Researcher: A phenylalanine in a loop, flanked by helices rich in charged residues, marks this site on a bacterial TfoX C-terminal domain-containing protein. The binder is a nanobody.

Target sequence: MKQNRKLIELRNIGKKIAVRLNEVGIFSENELRVIGPAEAHRMIKKKYANEVLPVCYYLYSFEGALKDKHWNEIDENRKRELRNQIS

Starting nanobody: QVQLVESGGGLVQPGGSLRLSCAASGSISKILLEGWYRQAPGKQRELVAHIFSNGEIYYADSVKGRFTISRDNAKNTVYLQMNSLKPEDTAVYYCNEITRLEGESSSTTGPTRMSWGQGTQVTVSS

How do they meet?

Modeller: All structures and binding effects here are model predictions, and experiments could disagree. Numbering is sequential along each chain, with no antibody scheme. That phenylalanine, target Phe27, lies against the binder's framework residues Tyr37 and Trp116, and Tyr37 also hydrogen-bonds to target Glu31. The binder's CDR1 and CDR2 loops cover target Val34, while its CDR3 reaches target Ile35, Glu39, Arg42 and Gln85. Each design mutates the incumbent, the best binder so far.

Researcher: What does Y58K+R100N+T112Y do?

Modeller: It is predicted to bind much more weakly, with no reliable pose. In the starting binder, Tyr58 rests on target Gln3 and Asn4, Arg100 hydrogen-bonds to the backbone of target Val34, and Thr112 lies against target Glu39. Asparagine may be too short to replace arginine, or tyrosine too bulky at 112, but the effects cannot be separated.

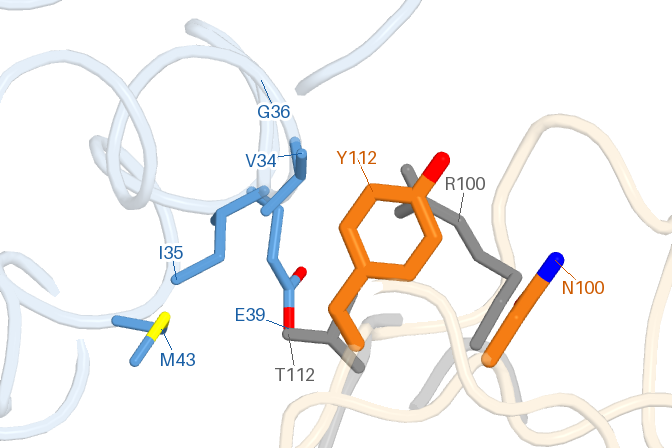
T112Y and R100N overlaid on the earlier pose near target Val34 and Glu39, with old side chains gray, new ones orange and target residues blue. Here and below, any dashes link polar atoms that lie close in one sampled model; the description keeps to bonds found in a majority of the models.

Researcher: And T109G+T112V, both in CDR3?

Modeller: Predicted binding is much tighter, and this becomes the incumbent. Binder Gly109 keeps the backbone hydrogen bond to target Arg42, though it gives up threonine's contact with target Gln85. Binder Val112 keeps both the packing and the backbone bond with target Glu39. Valine is threonine's shape without the hydroxyl, which may suit the nearby target Ile35 and Met43, and glycine may ease the loop's turn. Either could be responsible.

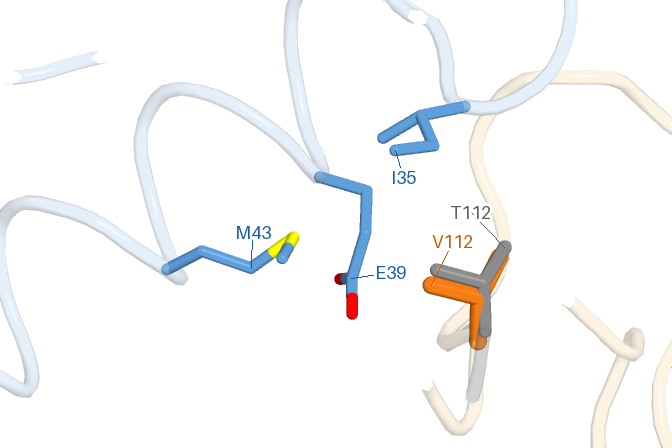
T112V beside target Ile35, Glu39 and Met43.

Researcher: How does Y58F+T108V+P111G fare?

Modeller: It is predicted to bind much more weakly. Binder Phe58 still meets target Asn4, and positions 108 and 111 only graze the target before and after. Binder Ile98 and Met114 gain contacts, but Val112 loses its backbone bond to target Glu39. Replacing the rigid proline next door with glycine may loosen that stretch.

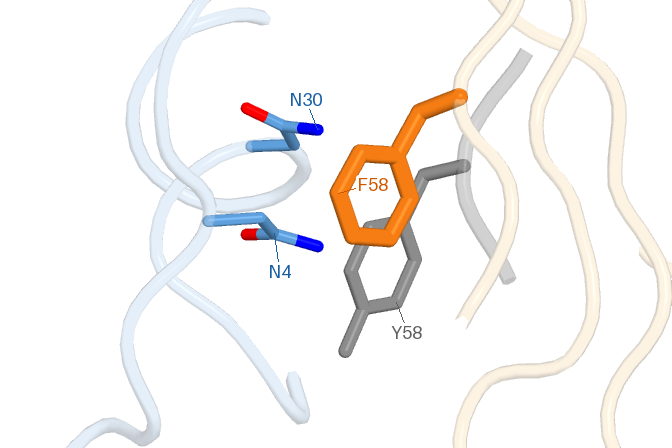
Y58F near target Asn4 and Asn30.

Researcher: What about Y58W+G110V?

Modeller: The prediction is weaker binding. Binder Trp58 rests on target Asn4 as tyrosine does, and Val110, like the glycine, only brushes target Glu39 and Arg42. The added bulk buys no new contact, and the contacts do not explain the loss.

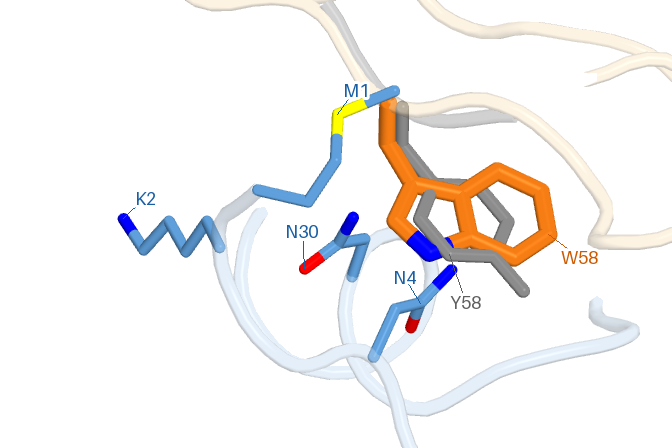
Y58W near target Lys2, Asn4 and Asn30.

Researcher: Next is Y58H+I98N+V112R.

Modeller: This design is expected to bind much more weakly, and it has no dependable pose. Besides changing the ring beside target Asn4, it replaces binder Ile98, which lies against target Ile35, and Val112, which lies against target Glu39. Arginine might seem a natural partner for that glutamate, but polar side chains at 98 and 112 may sit poorly around the nonpolar Ile35.

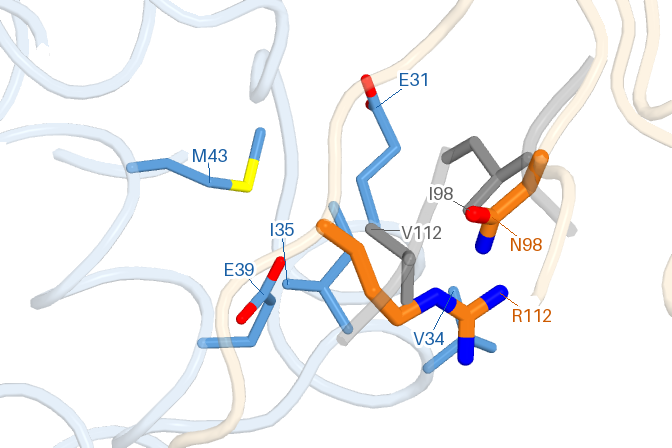
V112R and I98N overlaid on the earlier pose near target Ile35 and Glu39.

Researcher: What happens with F52Y+E56R in CDR2?

Modeller: Modelled binding is much weaker. Binder Tyr52 keeps phenylalanine's contacts with target Asn30 and Val34 and adds a hydrogen bond to Asn30, so an extra bond guarantees nothing. Arg56 loses the faint contact that binder Glu56 has with target Lys2. Turning the charge positive near that lysine could be costly.

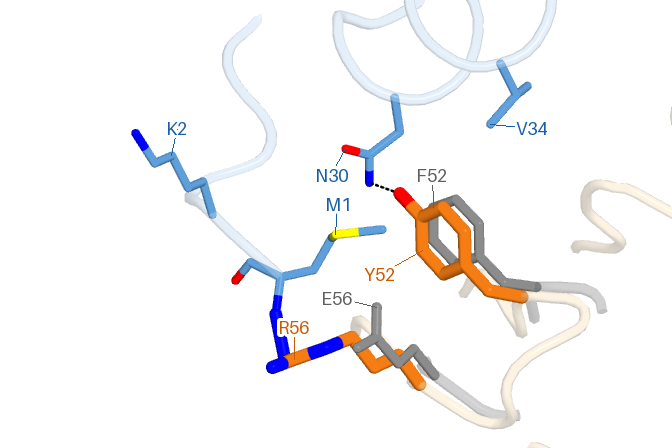
F52Y and E56R with target Lys2, Asn30 and Val34.

Researcher: And L32Y+Y58S+M114E?

Modeller: It is predicted to bind much more weakly. Binder Tyr32 all but loses leucine's hold on target Val34, and Ser58 only skims target Asn4 and Asn30. Binder Glu114 still meets target Gly25, but puts a charge in largely nonpolar surroundings. New hydrogen bonds, from binder His50 to target Glu31 and from the backbone of binder Ser107 to target Gln85, apparently do not compensate.

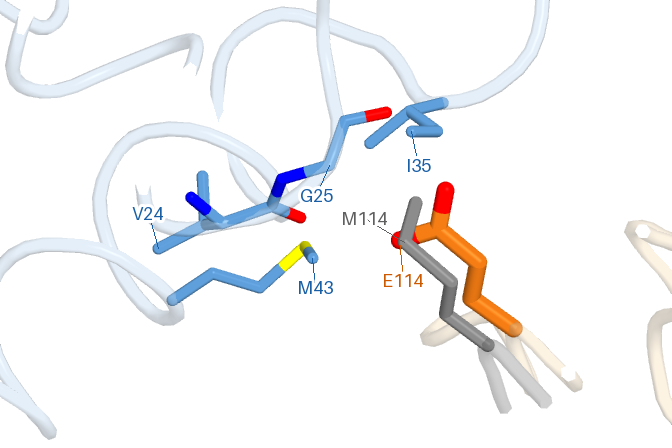
M114E among target Val24, Gly25, Ile35 and Met43.

Researcher: What comes of E56S+T108L?

Modeller: Much weaker binding is predicted. Binder Glu56 only brushes target Lys2, and binder Thr108 only brushes target Gly36; neither replacement keeps a steady contact. Such small changes explain little, although both losing designs at 56 remove a negative charge near that lysine.

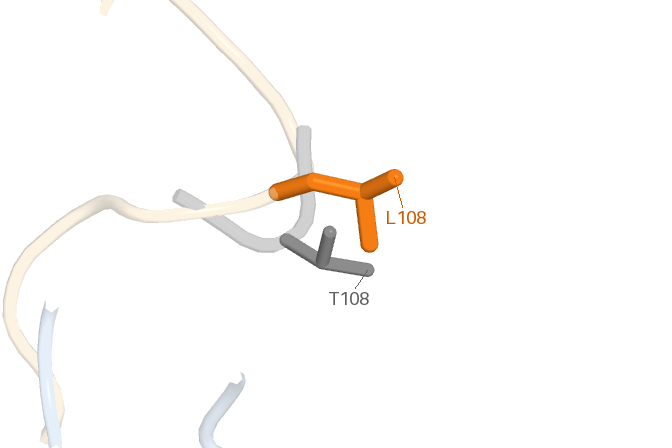
T108L, with no target residue close enough to draw.

Researcher: How about F52L+Y58S?

Modeller: This pair is predicted to bind more tightly and becomes the incumbent. Binder Leu52 stays against target Asn30 while releasing Val34. Binder Ser58 touches target Asn4 and hydrogen-bonds to it, and binder His50 gains a bond to target Glu31. Smaller side chains may let CDR2 settle against these polar residues. Ser58 also appears in a much weaker design, so its value cannot be judged apart from its companions.

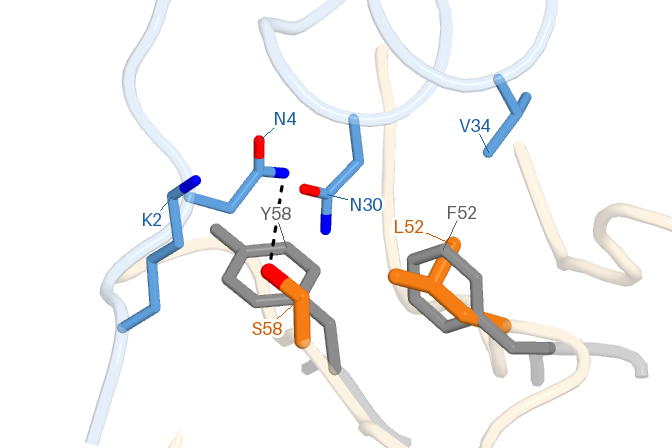
F52L and Y58S near target Asn4, Asn30 and Val34.

Researcher: What does H50K+R100V give?

Modeller: Predicted binding is much weaker, and no trustworthy pose emerges. In the incumbent, His50 lies against target Asn30 and Glu31 and hydrogen-bonds to both, an arrangement a flexible lysine may not reproduce. Valine's side chain also cannot make binder Arg100's bond to the backbone of target Val34. Either loss could be enough.

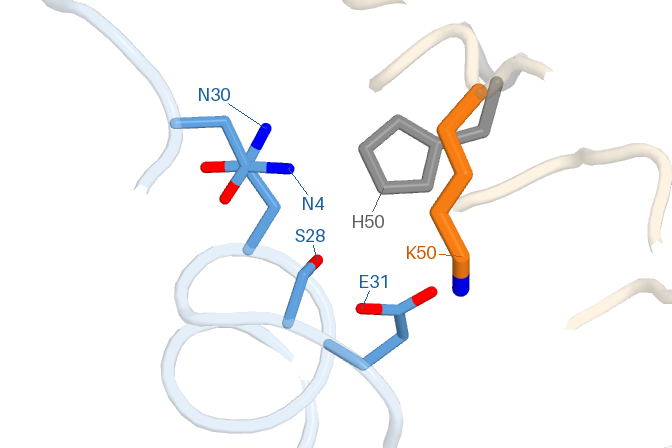
H50K overlaid on the earlier pose near target Asn30 and Glu31.

Researcher: And E34R+L101P+S107Y?

Modeller: It is predicted to bind more tightly, so all three mutations pass into the incumbent. Binder positions 34 and 101 make no steady target contact before or after. Ser107 makes none either, but Tyr107 lies against target Arg78, and its backbone hydrogen-bonds to target Arg78 and Gln85. An aromatic ring suits arginine's long, flat-ended side chain, so this is a plausible source of the gain, though the other mutations may contribute indirectly.

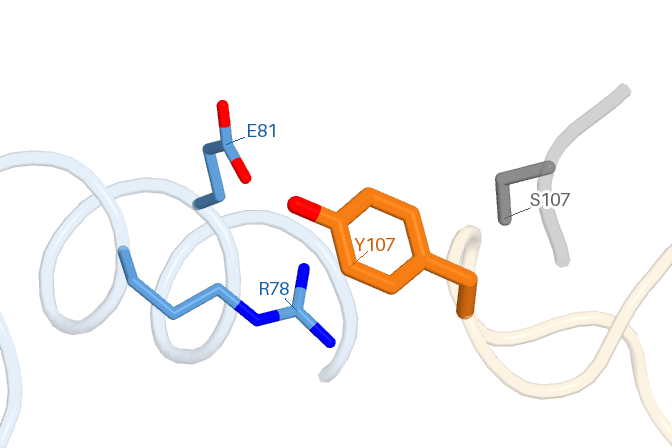
S107Y near target Arg78 and Glu81, with the old binder overlaid on the new pose.

Researcher: Next is L52T+I98Q.

Modeller: Here the binder is expected to bind much more weakly. Its Thr52 leaves target Asn30, and its Gln98 keeps only a trace of isoleucine's contact with target Ile35. The pose shifts, and despite new contacts elsewhere, binder Tyr37 loses target Phe27 and Glu31, hydrogen bond included. As with I98N, a polar amide may be a poor partner for Ile35.

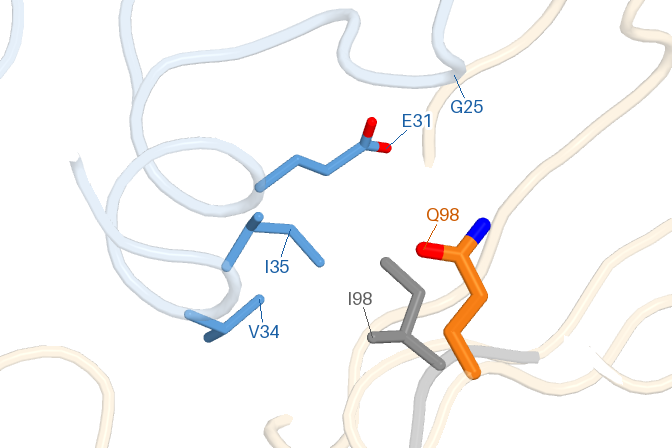
I98Q near target Glu31, Val34 and Ile35.

Researcher: What about L33F+S58H+G110H?

Modeller: The model predicts weaker binding. Binder Phe33 keeps target Glu31 but trades Val34 for Ile35. Binder His58 gives up serine's bond to target Asn4 and moves onto Phe27, while His110 only grazes target Arg42. Again the pose shifts and binder Tyr37 loses Phe27 and Glu31, suggesting that the larger side chains push the framework out of place.

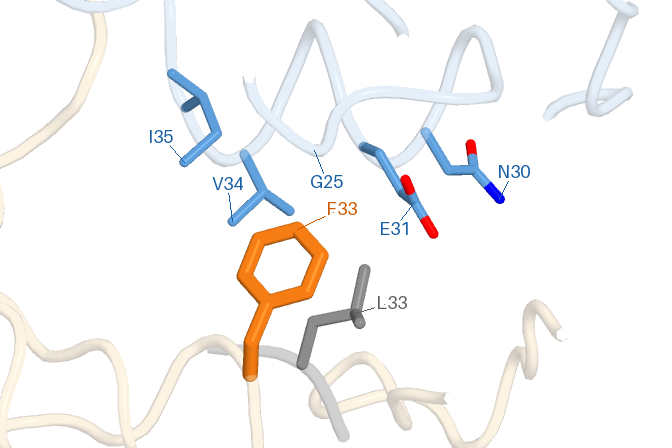
L33F near target Glu31, Val34 and Ile35.

Researcher: How does G109K+V112N do?

Modeller: It is predicted to bind much more weakly, in a different pose. Binder Lys109 loses the backbone bond to target Arg42, perhaps because their charges repel. Binder Asn112 bonds to the backbone of target Val34, abandoning valine's contacts with target Ile35 and Glu39. The same two positions change in the earlier large gain, which points to this stretch as an anchor.

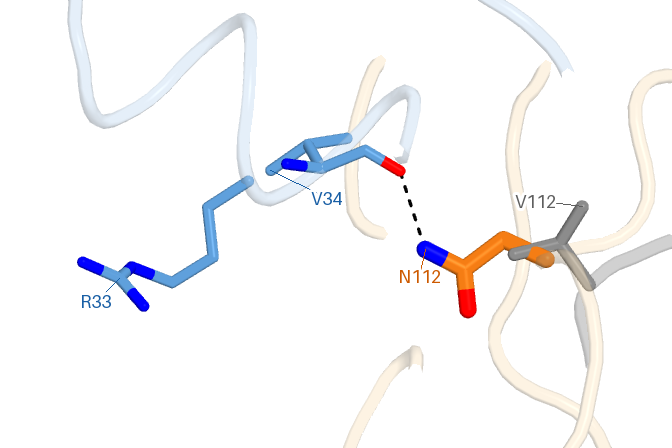
V112N near target Arg33 and Val34, with the old binder overlaid on the new pose.

Researcher: And G110L+P111D?

Modeller: Modelled binding is much weaker, without a credible pose. Binder Gly110 and Pro111 make only light contact around target Glu39 and Arg42, but they link the backbone bonds made by 109 and 112. Their job is probably to shape that turn, and an aspartate could also repel Glu39.

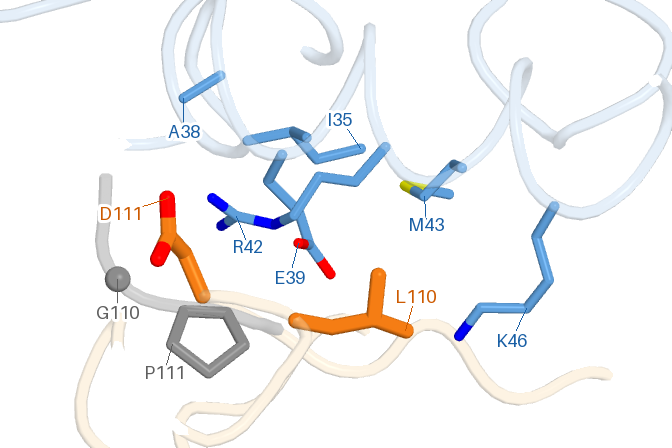
G110L and P111D overlaid on the earlier pose near target Glu39 and Arg42.

Researcher: What does E102P+S106P do to CDR3?

Modeller: The design is predicted to bind much more weakly. Binder position 102 stays clear of the target, and 106 skims target Arg33 through Pro37 as before. The contacts offer no explanation, though the prolines may restrict the loop's backbone unfavorably.

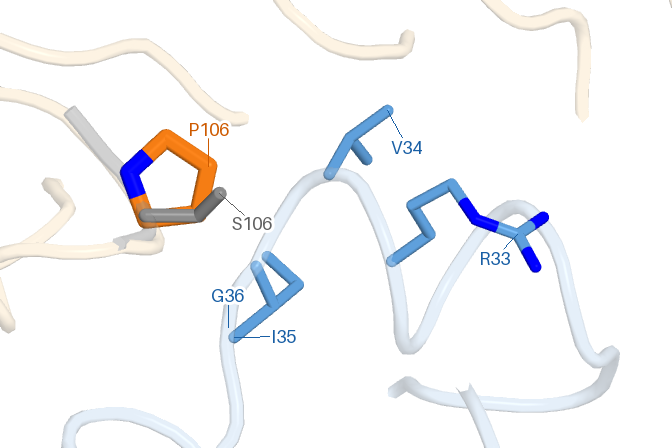
S106P beside target Arg33, Val34, Ile35 and Gly36.

Researcher: And S58Y+E104V+M114R?

Modeller: Much weaker binding is expected. Binder Tyr58 touches target Asn4 without serine's hydrogen bond, and 104 remains away from the target. Binder Arg114 replaces methionine's packing with a bond to the backbone of target Gly25 and a salt bridge to target Glu31. However, binder His50 switches its Glu31 bond to Asn4, and binder Arg45 loses target Phe27. The new arginine may be competing for a glutamate that already has partners.

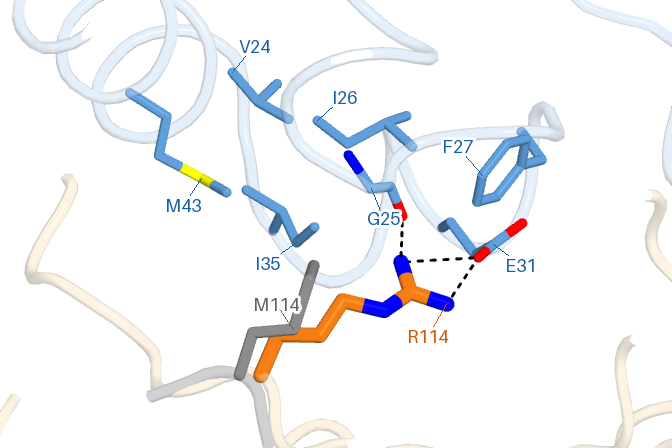
M114R near target Gly25, Phe27 and Glu31.

Researcher: Which design is best overall?

Modeller: The incumbent carrying E34R+F52L+Y58S+L101P+S107Y+T109G+T112V. It is predicted to bind much more tightly than the start, with a confidently modelled interface.

Final nanobody: QVQLVESGGGLVQPGGSLRLSCAASGSISKILLRGWYRQAPGKQRELVAHILSNGEISYADSVKGRFTISRDNAKNTVYLQMNSLKPEDTAVYYCNEITRPEGESSYTGGPVRMSWGQGTQVTVSS

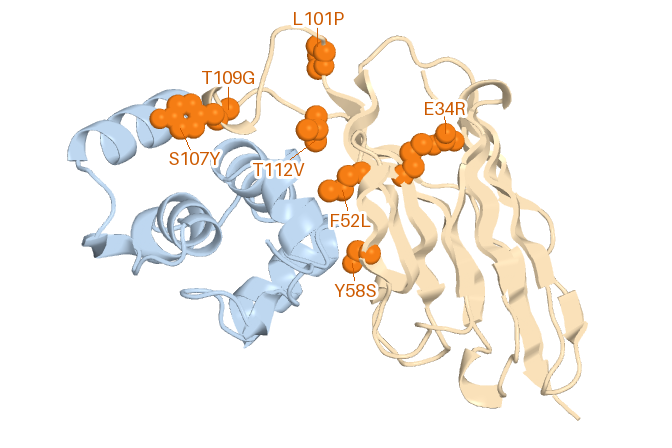
The final complex, with the target pale blue, the binder pale orange and side chains that differ from the start as orange spheres.

Researcher: So what does this target want from a binder?

Modeller: The predictions favor surrounding target Phe27 with binder Tyr37, Arg45 and Trp116, while Tyr37 and His50 hydrogen-bond to target Glu31. Around target Val34 and Ile35, they favor aliphatic side chains, namely binder Leu32, Leu33, Ile98 and Val112, with Arg100 reaching the target's backbone and Met114 covering target Gly25. In CDR2, the compact pair Leu52 and Ser58 suits target Asn30 and Asn4. In CDR3, they favor Tyr107 against target Arg78, and a Gly109, Gly110, Pro111 turn that appears to position backbone bonds to target Arg42 and Glu39.

They disfavor designs with polar amides at binder position 98, large or more polar residues at 112, either charge at 114, an altered turn, or a pose that pulls Tyr37 away. Since every mutation comes with others, these preferences are inferences. Across the predictions, a new hydrogen bond or salt bridge does not make up for disturbing the existing anchors.